# Fitting a nanobody to a bacterial methyltransferase

The binder covers a patch of helices and loops on a bacterial methyltransferase, where nonpolar side chains lie among charged and polar ones. It is a nanobody, and it reaches this surface with its binding loops, CDR1, CDR2 and CDR3.

Target sequence: MRKYSGTSGQGLIISSPAALKYLRPELSEVEIVDVLSDLKHRIFPRPFERLNPLRGRDGLVGVEIGVCGGEHALSLHRILTPARLYCIDPYSLYGEYDEGKNHYGVDQAPLHVAEISARELLADYAGQTVWIRKTSADAAKDINEPLDFVYVDGNHAEQFVREDIRNYWPLVKRGGVLGGHDFYNGFQSEHDGVIAAAMSFAIENKLSLKVELPDWWIVKP

Starting nanobody: EVQLVESGGGLVQPGGSLRLSCAASGFTFSAWGMAWFRQAPGKEREGVSGILTGTGITYYADSVKGRFTISSDNAKNTVYLQMNSLRPEDTAVYYCARLDVFRPSGVRPEDADYWGKGTLVTVSS

A model of the two together, with the target as the first chain:
């Protein structure tokens, strides 16, 4: 868990366990992790795009796996200004959710609302957005060009994060960035699959894993 | 620590077949593209075929399409090139390479970061 403090007199975003424990002393250690995790999901730009070494370059091609309501895809468009962003989400419960995937945790009706919201939210970037309404595994077959960045935010279960890394890493250019969300142990400790997948990949391949909670990323050497 | 070891080269008559193998180690095999290149005497190294070992997406140069088949056995960390209907112009040293970026439209030597030592294939009438 990385300590975070905002600036005085501006919107304070509490990302420090110590600060949260001070403000909410009744919370257990596990509850503190969960609260901080929830707070960070809605903070944009996320560390991935905010700290991205590709920032300011023209012609970037990117991928987001797991788009949901489109809020992070909008942040990627605003901060990295890609020429093309592949937005990959099947908007379906049964393809990813029932096999230990925890993509949205909702029924199909809310997913339809999320999809409509995403398309409306990204309307100003329609010329730079490519929608692939498939699982991330199937969508990888539709990408016919090298990628500058990939953001993994689909199913957080270890096997699916490993699959996303496996399928998209080889498409990432030298100097490109593969990363994702949810790099933390949740309230339910069995949901540490993102950490396991990202860390084991980096270790096995002797890559430098960077972390700024709740995000993680690897720059391809 | 990344190692790529080719085998299976040799002398064969026109119309014959060979299967090349490339045993890989030192990296997560299923997360990288792999490719076969070849270099004939006096010519530049050229891409023959490539594969994304994790998804099975493949590329073939026009000159070998329909005759050569690339495949992988991820349990053995091995890439194969099945070469059928061989011609004298297929004579070359064949190199296995790991691609640091896979381009679905083609494999290029500048996209490879690790190379095997090569295995000679001679097709002689």
């Amino acid at each position: 868990m990385r300590k975070y403090s905002g600036t005085s007199g501006q919107g304070l975003i509490i990302s420090s366990p110590a600060a949260l424990k001070y403000l909410r002393p009744e919370l257990s250690e596990v509850e503190i992790v969960d609260v901080l995790s929830d707070l960070k999901h809605r903070i944009f730009p996320r560390p991935f795009e905010r700290l991205n070494p590709l920032r300011g370059r023209d012609g970037l091609v990117g991928v987001e796996i797991g788009v949901c309501g489109g809020e992070h895809a909008l942040s990627l468009h605003r901060i990295l200004t890609p020429a093309r962003l592949y937005c990959i989400d099947p908007y379906s419960l049964y393809g990813e959710y029932d096999e230990g995937k925890n993509h949205y945790g909702v029924d199909q009706a809310p997913l339809h609302v999320a999809e409509i919201s995403a398309r409306e939210l990204l309307a100003d970037y329609a010329g730079q957005t490519v929608w692939i309404r498939k699982t991330s595994a199937d969508a990888a077959k539709d990408i016919n060009e090298p990628l500058d960045f990939v953001y993994v935010d689909g199913n957080h279960a270890e096997q699916f994060v490993r699959e996303d890394i496996r399928n998209y890493w080889p498409l990432v250019k030298r100097g490109g960035v593969l990363g994702g969300h949810d790099f933390y142990n949740g309230f339910q400790s069995e949901h540490d699959g993102v950490i396991a997948a990202a860390m084991s990949f980096a270790i096995e391949n002797k890559l430098s894993l960077k972390v700024e909670l709740p995000d993680w990323w690897i720059v391809k050497p | 620590e990344v190692q790529l070891v080719e085998s299976g080269g040799g002398l064969v008559q026109p119309g014959g077949s060979l299967r090349l193998s490339c045993a890989a180690s030192g990296f997560t095999f299923s997360a990288w593209g792999m490719a076969w290149f070849r270099q004939a005497p006096g010519k530049e190294r050229e891409g023959v075929s490539g594969i994304l070992t994790g998804t099975g997406i493949t590329y073939y140069a026009d000159s070998v399409k329909g005759r050569f088949t690339i495949s992988s056995d991820n349990a053995k960390n091995t890439v194969y090139l099945q070469m059928n209907s061989l011609r004298p112009e297929d004579t070359a040293v064949y190199y296995c390479a790991r691609l640091d970026v896979f381009r679905p439209s083609g494999v290029r030597p500048e996209d490879a970061d690790y190379w095997g030592k090569g295995t000679l294939v001679t097709v002689s009438s």

Residues are numbered sequentially along each chain, not by an antibody scheme. All structures and all effects of sequence changes described here are computed, not measured. Each variant carries a single swap in the binder and is compared with the reference, the best design up to that point.

## 1. What does tryptophan in place of Asp100 do?

The swap is predicted to be severely damaging. In CDR3, Asp100 forms a salt bridge with the target's Arg174, and its backbone hydrogen-bonds to the target's Lys220. With tryptophan, the binder has no reliable modelled position. A bulky, uncharged ring probably suits this basic neighborhood poorly.

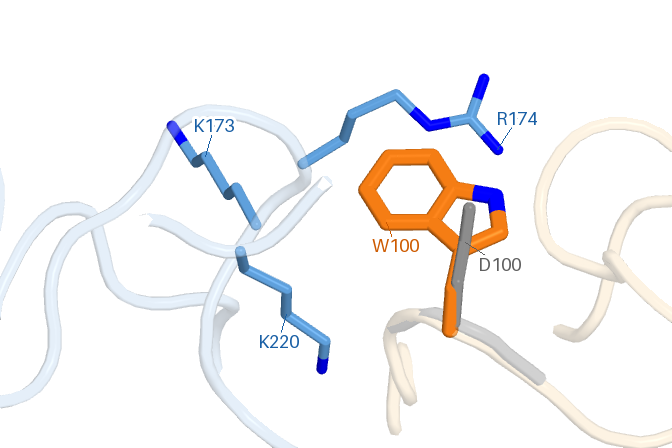
Tryptophan in place of Asp100, with the old side chain gray, the new one orange and the target's Lys173, Arg174 and Lys220 blue. In every panel, a dashed line is a polar contact in that particular model; the text counts only contacts that most of the models share.

## 2. How does leucine in place of Asp113 fare?

The modelled interface improves. Asp113, in CDR3, has no consistent contact with the target, whereas leucine rests against its Arg174. The binder's Asp100 now also leans on that arginine, and Glu110 gains a backbone hydrogen bond to it. Removing a charge from the loop may help it settle there. This variant becomes the reference.

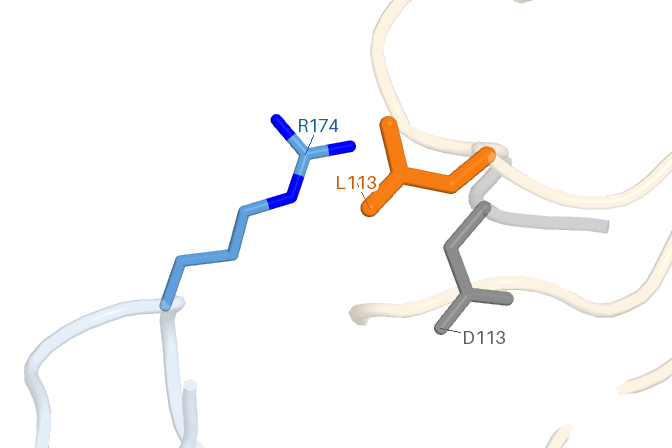
Leucine in place of Asp113, beside the target's Arg174.

## 3. What about phenylalanine in place of Pro104?

The calculation strongly disfavors it. Pro104, in CDR3, lies against the target's Asn144, and the variant cannot be placed with confidence. Proline restricts the backbone, so a larger residue without that restraint may both loosen the loop and crowd the target.

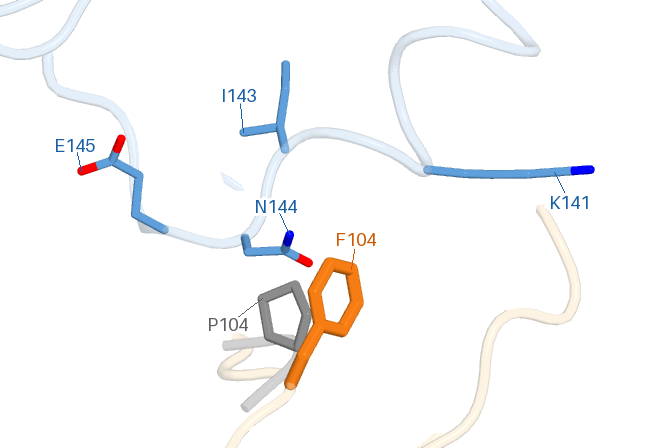
Phenylalanine in place of Pro104, overlaid on the reference pose near the target's Ile143, Asn144 and Glu145.

## 4. What follows from phenylalanine in place of Arg103?

By the model, this variant is much less likely to bind. Arg103, in CDR3, rests on the target's Pro146, but phenylalanine leaves the binder's placement uncertain. Aromatic rings often sit well against proline, so this contact alone does not explain the loss. Arginine's flexibility or charge may matter.

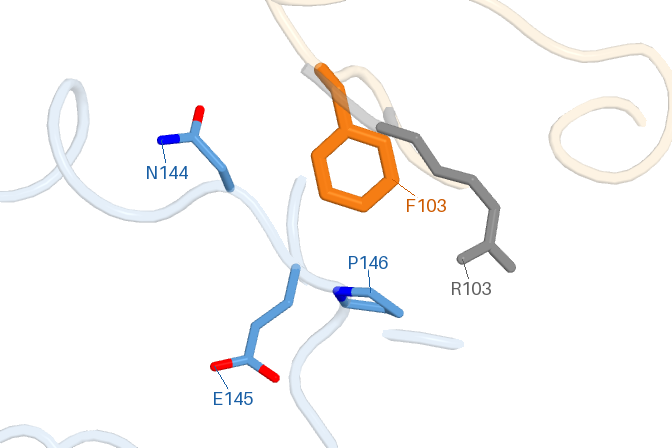
Phenylalanine in place of Arg103, with the target's Asn144, Glu145 and Pro146.

## 5. Does glutamine in place of Leu113 change anything?

It is predicted to be tolerated, with little change either way. Leucine lies against the target's Arg174, while glutamine only grazes it. Since both neutral residues serve about equally, the earlier gain may owe more to losing aspartate than to leucine's own contact. The reference keeps leucine.

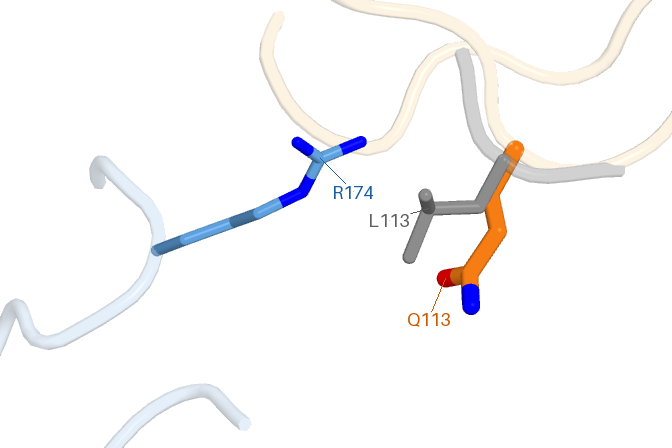
Glutamine in place of Leu113, near the target's Arg174.

## 6. What is the effect of isoleucine in place of Leu52?

This swap is predicted to be advantageous. Leu52, in CDR2, touches the target's Pro170. Isoleucine keeps that contact and also reaches the target's Leu171, as the binder's Pro104 now does. The two side chains are equal in size, but isoleucine branches closer to the backbone, which seems to fit this nonpolar patch better. It joins Leu113 in the reference.

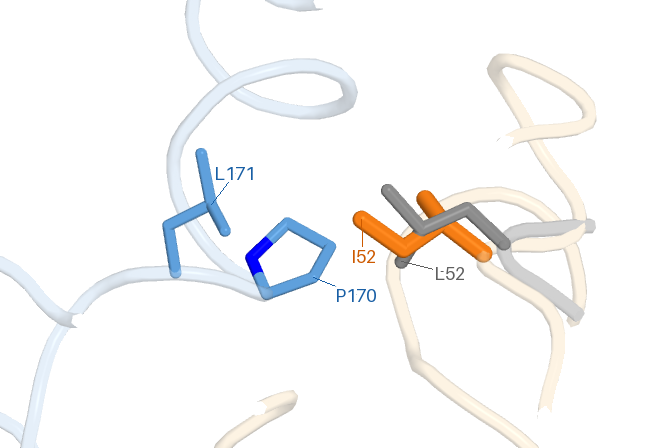
Isoleucine in place of Leu52, with the target's Pro170 and Leu171.

## 7. What happens with arginine in place of Pro104?

The modelled interface deteriorates sharply. By now Pro104 nestles against the target's Asn144, Glu145 and Leu171. Arginine could in principle pair with the glutamate, yet no dependable arrangement emerges. As with phenylalanine, the result suggests that this spot needs proline's compactness or rigidity.

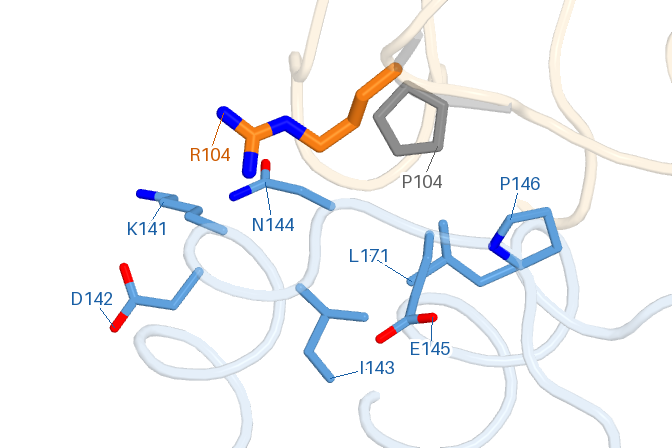
Arginine in place of Pro104, overlaid on the reference pose near the target's Asn144, Glu145 and Leu171.

## 8. How does tyrosine in place of Val101 turn out?

It is heavily disfavored by the calculation. Like valine, tyrosine at this CDR3 position meets the target's Pro146, Val172 and Lys173, but the binder's Arg103 loses its contact with Pro146. The larger ring reaches no new partner and may displace the neighboring part of the loop.

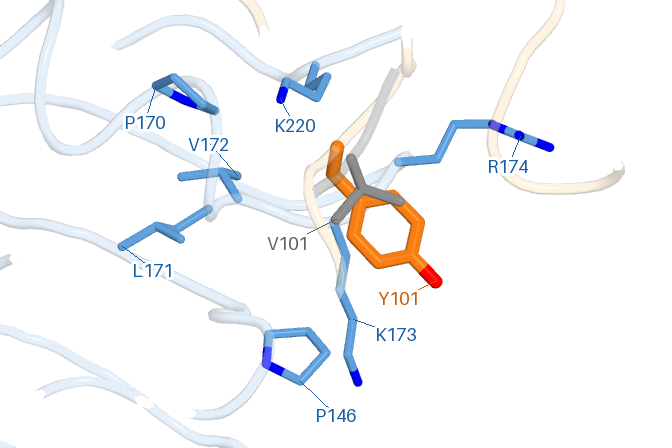
Tyrosine in place of Val101, with the target's Pro146, Val172 and Lys173.

## 9. What does isoleucine in place of Phe102 do?

The model makes binding far less likely. Phe102, in CDR3, lies against the target's Pro170, and their backbones share a hydrogen bond. With isoleucine, the binder finds no well-defined position. Both residues are hydrophobic, so the size or flat shape of the ring probably counts.

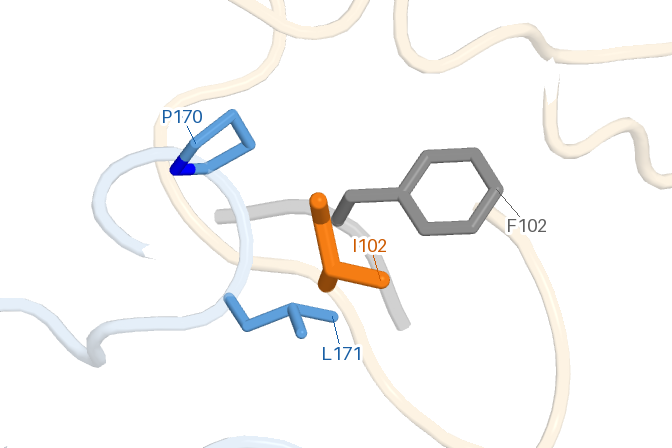
Isoleucine in place of Phe102, overlaid on the reference pose by the target's Pro170 and Leu171.

## 10. What about serine in place of Asp100?

Serine is predicted to be highly damaging. Aspartate lies along the target's Arg174, forms a salt bridge with it and makes a backbone hydrogen bond to Lys220. The variant has no trustworthy placement. With a small neutral residue faring as poorly as a large one, the negative charge looks important.

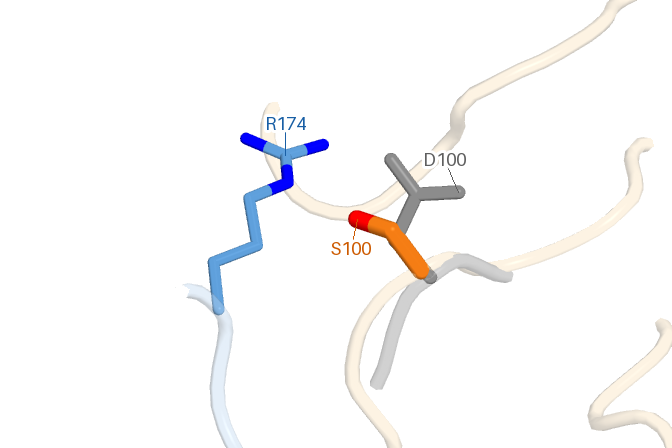
Serine in place of Asp100, overlaid on the reference pose beside the target's Arg174.

## 11. How does glutamate in place of Asp100 fare?

The modelled interface improves greatly. Glutamate still lies along the target's Arg174 and keeps the backbone hydrogen bond to Lys220. However, the salt bridge disappears, as does the backbone hydrogen bond from the binder's Glu110 to Arg174, so the contacts do not explain the gain. Perhaps a longer side chain holds the same charge near this basic patch with less strain. Glu100 enters the reference.

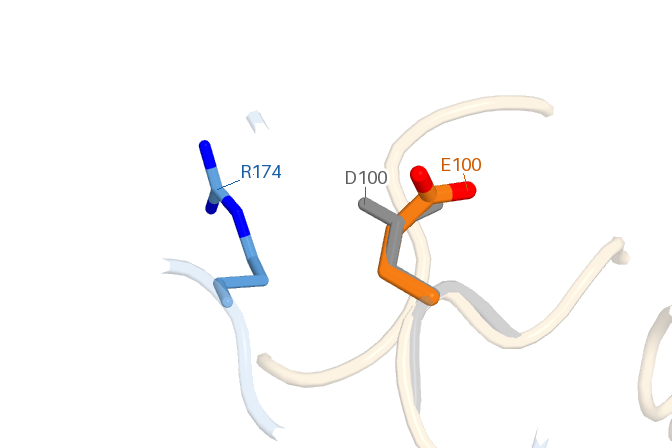
Glutamate in place of Asp100, beside the target's Arg174.

## 12. What follows from leucine in place of Phe102?

The calculation disfavors it by a wide margin. The backbone hydrogen bond to the target's Pro170 survives, but leucine does not rest against that residue as the ring does. The binder's Ile52 and Pro104 also lose touch with the target's Leu171, although Val101 gains it. Together with the isoleucine result, this suggests that the ring organizes the surrounding nonpolar contacts.

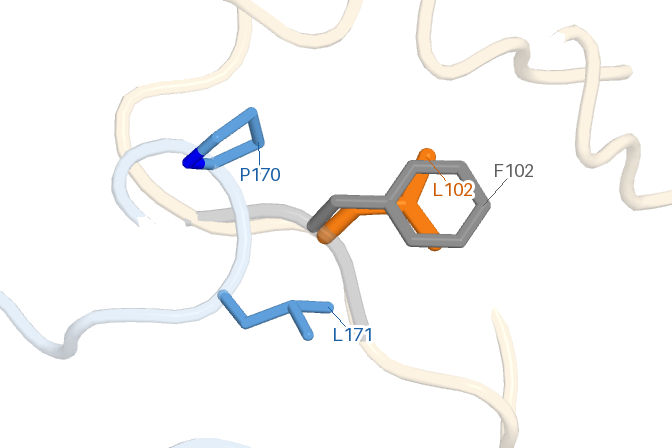
Leucine in place of Phe102, with the target's Pro170 and Leu171.

## 13. What is the effect of glutamate in place of Thr55?

This variant is much less likely to bind, by the model. Thr55, in CDR2, sits against the target's Asn167, and with glutamate the binder's position becomes doubtful. The longer, negative side chain may be cramped, or repelled by the target's nearby Asp138 and Glu163.

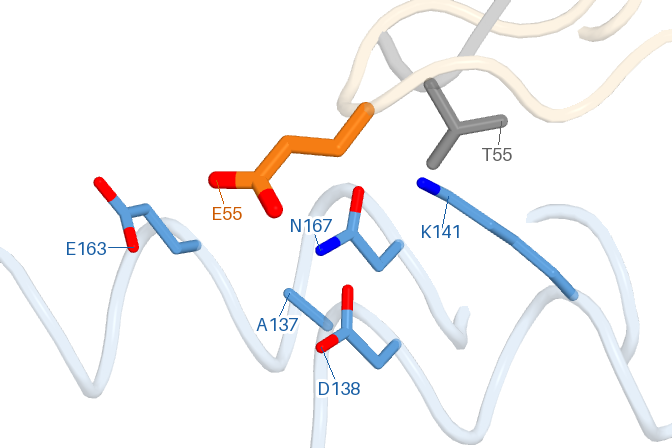
Glutamate in place of Thr55, with the target's Asp138, Lys141, Glu163 and Asn167.

## 14. Does glutamine in place of Ala31 change anything?

The calculation neither favors nor disfavors it appreciably. Ala31, in CDR1, touches the target's Arg166 and Phe201. Glutamine keeps only the Phe201 contact and adds hydrogen bonds to the target's Glu204 and Asn205. Meanwhile the binder's Thr28 loses its bonds to Asn205, and Ser30 parts from Arg166. Gains and losses appear to cancel, and alanine stays.

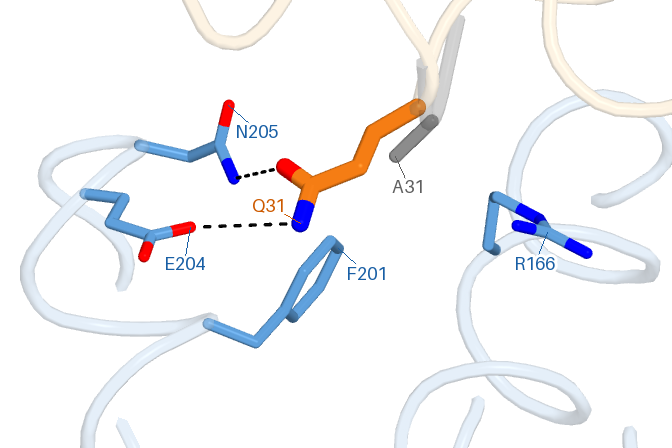
Glutamine in place of Ala31, with the target's Arg166, Phe201, Glu204 and Asn205.

## 15. What happens with valine in place of Gly54?

The predicted damage is large. Gly54, in CDR2, only brushes the target's Arg166. Valine makes similarly faint contact with Arg166 and Asn167, while the binder's Ser30 loses its contact with Arg166. Glycine may permit a loop shape or a close approach that a side chain hinders.

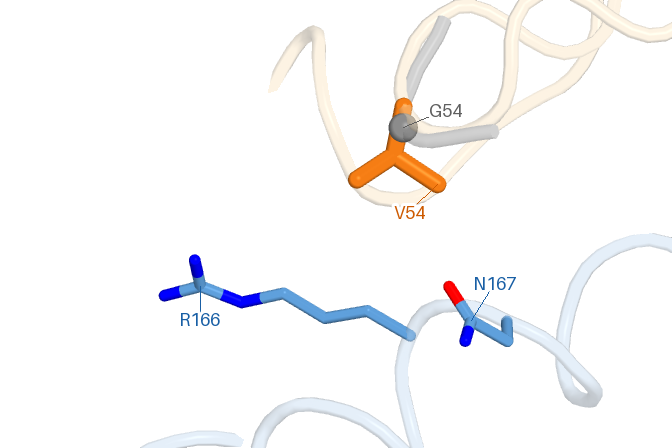
Valine in place of Gly54, near the target's Arg166 and Asn167.

## 16. How does valine in place of Phe27 turn out?

The modelled interface deteriorates badly. Phe27, in CDR1, just skims the target's Glu204 and Asn205, and valine makes no lasting contact. The binder's neighboring Thr28 loses its hydrogen bonds to both residues, which suggests that the ring holds CDR1 in shape. Elsewhere the binder's Thr55 reaches Arg166 and Glu100 forms a salt bridge with Arg174, but these do not compensate.

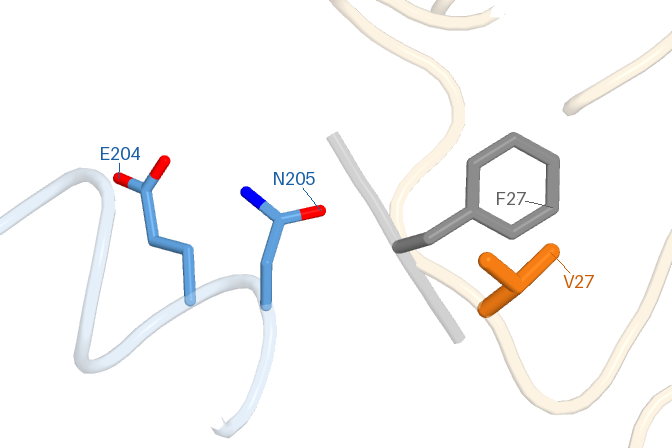
Valine in place of Phe27, near the target's Glu204 and Asn205.

## 17. What does leucine in place of Gly54 do?

Leucine is strongly disfavored by the calculation. Glycine has only a glancing contact with the target's Arg166, yet this variant cannot be reliably positioned. As with valine, limited room or a need for glycine's backbone freedom is a plausible cause.

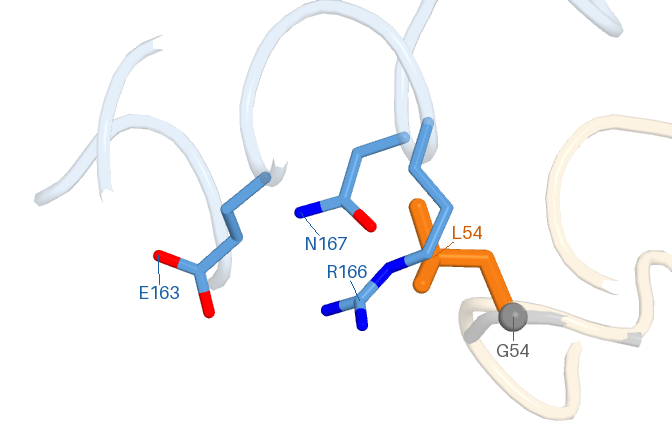
Leucine in place of Gly54, overlaid on the reference pose near the target's Glu163, Arg166 and Asn167.

## What does this target want from a binder?

The best design overall combines Ile52, Glu100 and Leu113. Its modelled interface is confident and greatly improved over that of the starting nanobody.

Final sequence: EVQLVESGGGLVQPGGSLRLSCAASGFTFSAWGMAWFRQAPGKEREGVSGIITGTGITYYADSVKGRFTISSDNAKNTVYLQMNSLRPEDTAVYYCARLEVFRPSGVRPEDALYWGKGTLVTVSS

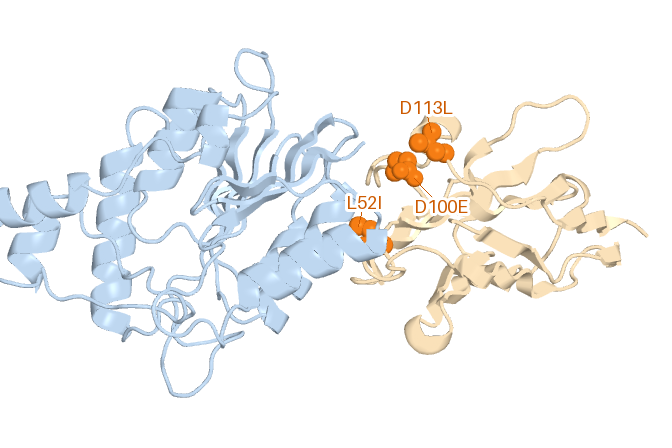
The final complex, with the target pale blue, the binder pale orange and the side chains that differ from the start as orange spheres.

The predictions favor a closely fitted nonpolar center, with the binder's Ile52, aromatic Phe102 and compact Pro104 covering the target's Pro170 and Leu171. Beside it, small Val101 and flexible Arg103 meet the target's Pro146. Near the target's Arg174, they favor an acid at binder position 100, glutamate above aspartate, and a neutral residue at 113. At the target's Glu204 and Asn205, they favor hydrogen bonds from CDR1, made by Thr28 and Trp32 and apparently supported by Phe27.

The swaps to avoid, by these calculations, are those that add bulk at binder positions 54, 101 or 104, remove the ring at 27 or 102, neutralize 100, or put glutamate at 55 or phenylalanine at 103. Even residues that hardly meet the target, such as Phe27 and Gly54, are predicted to be worth keeping.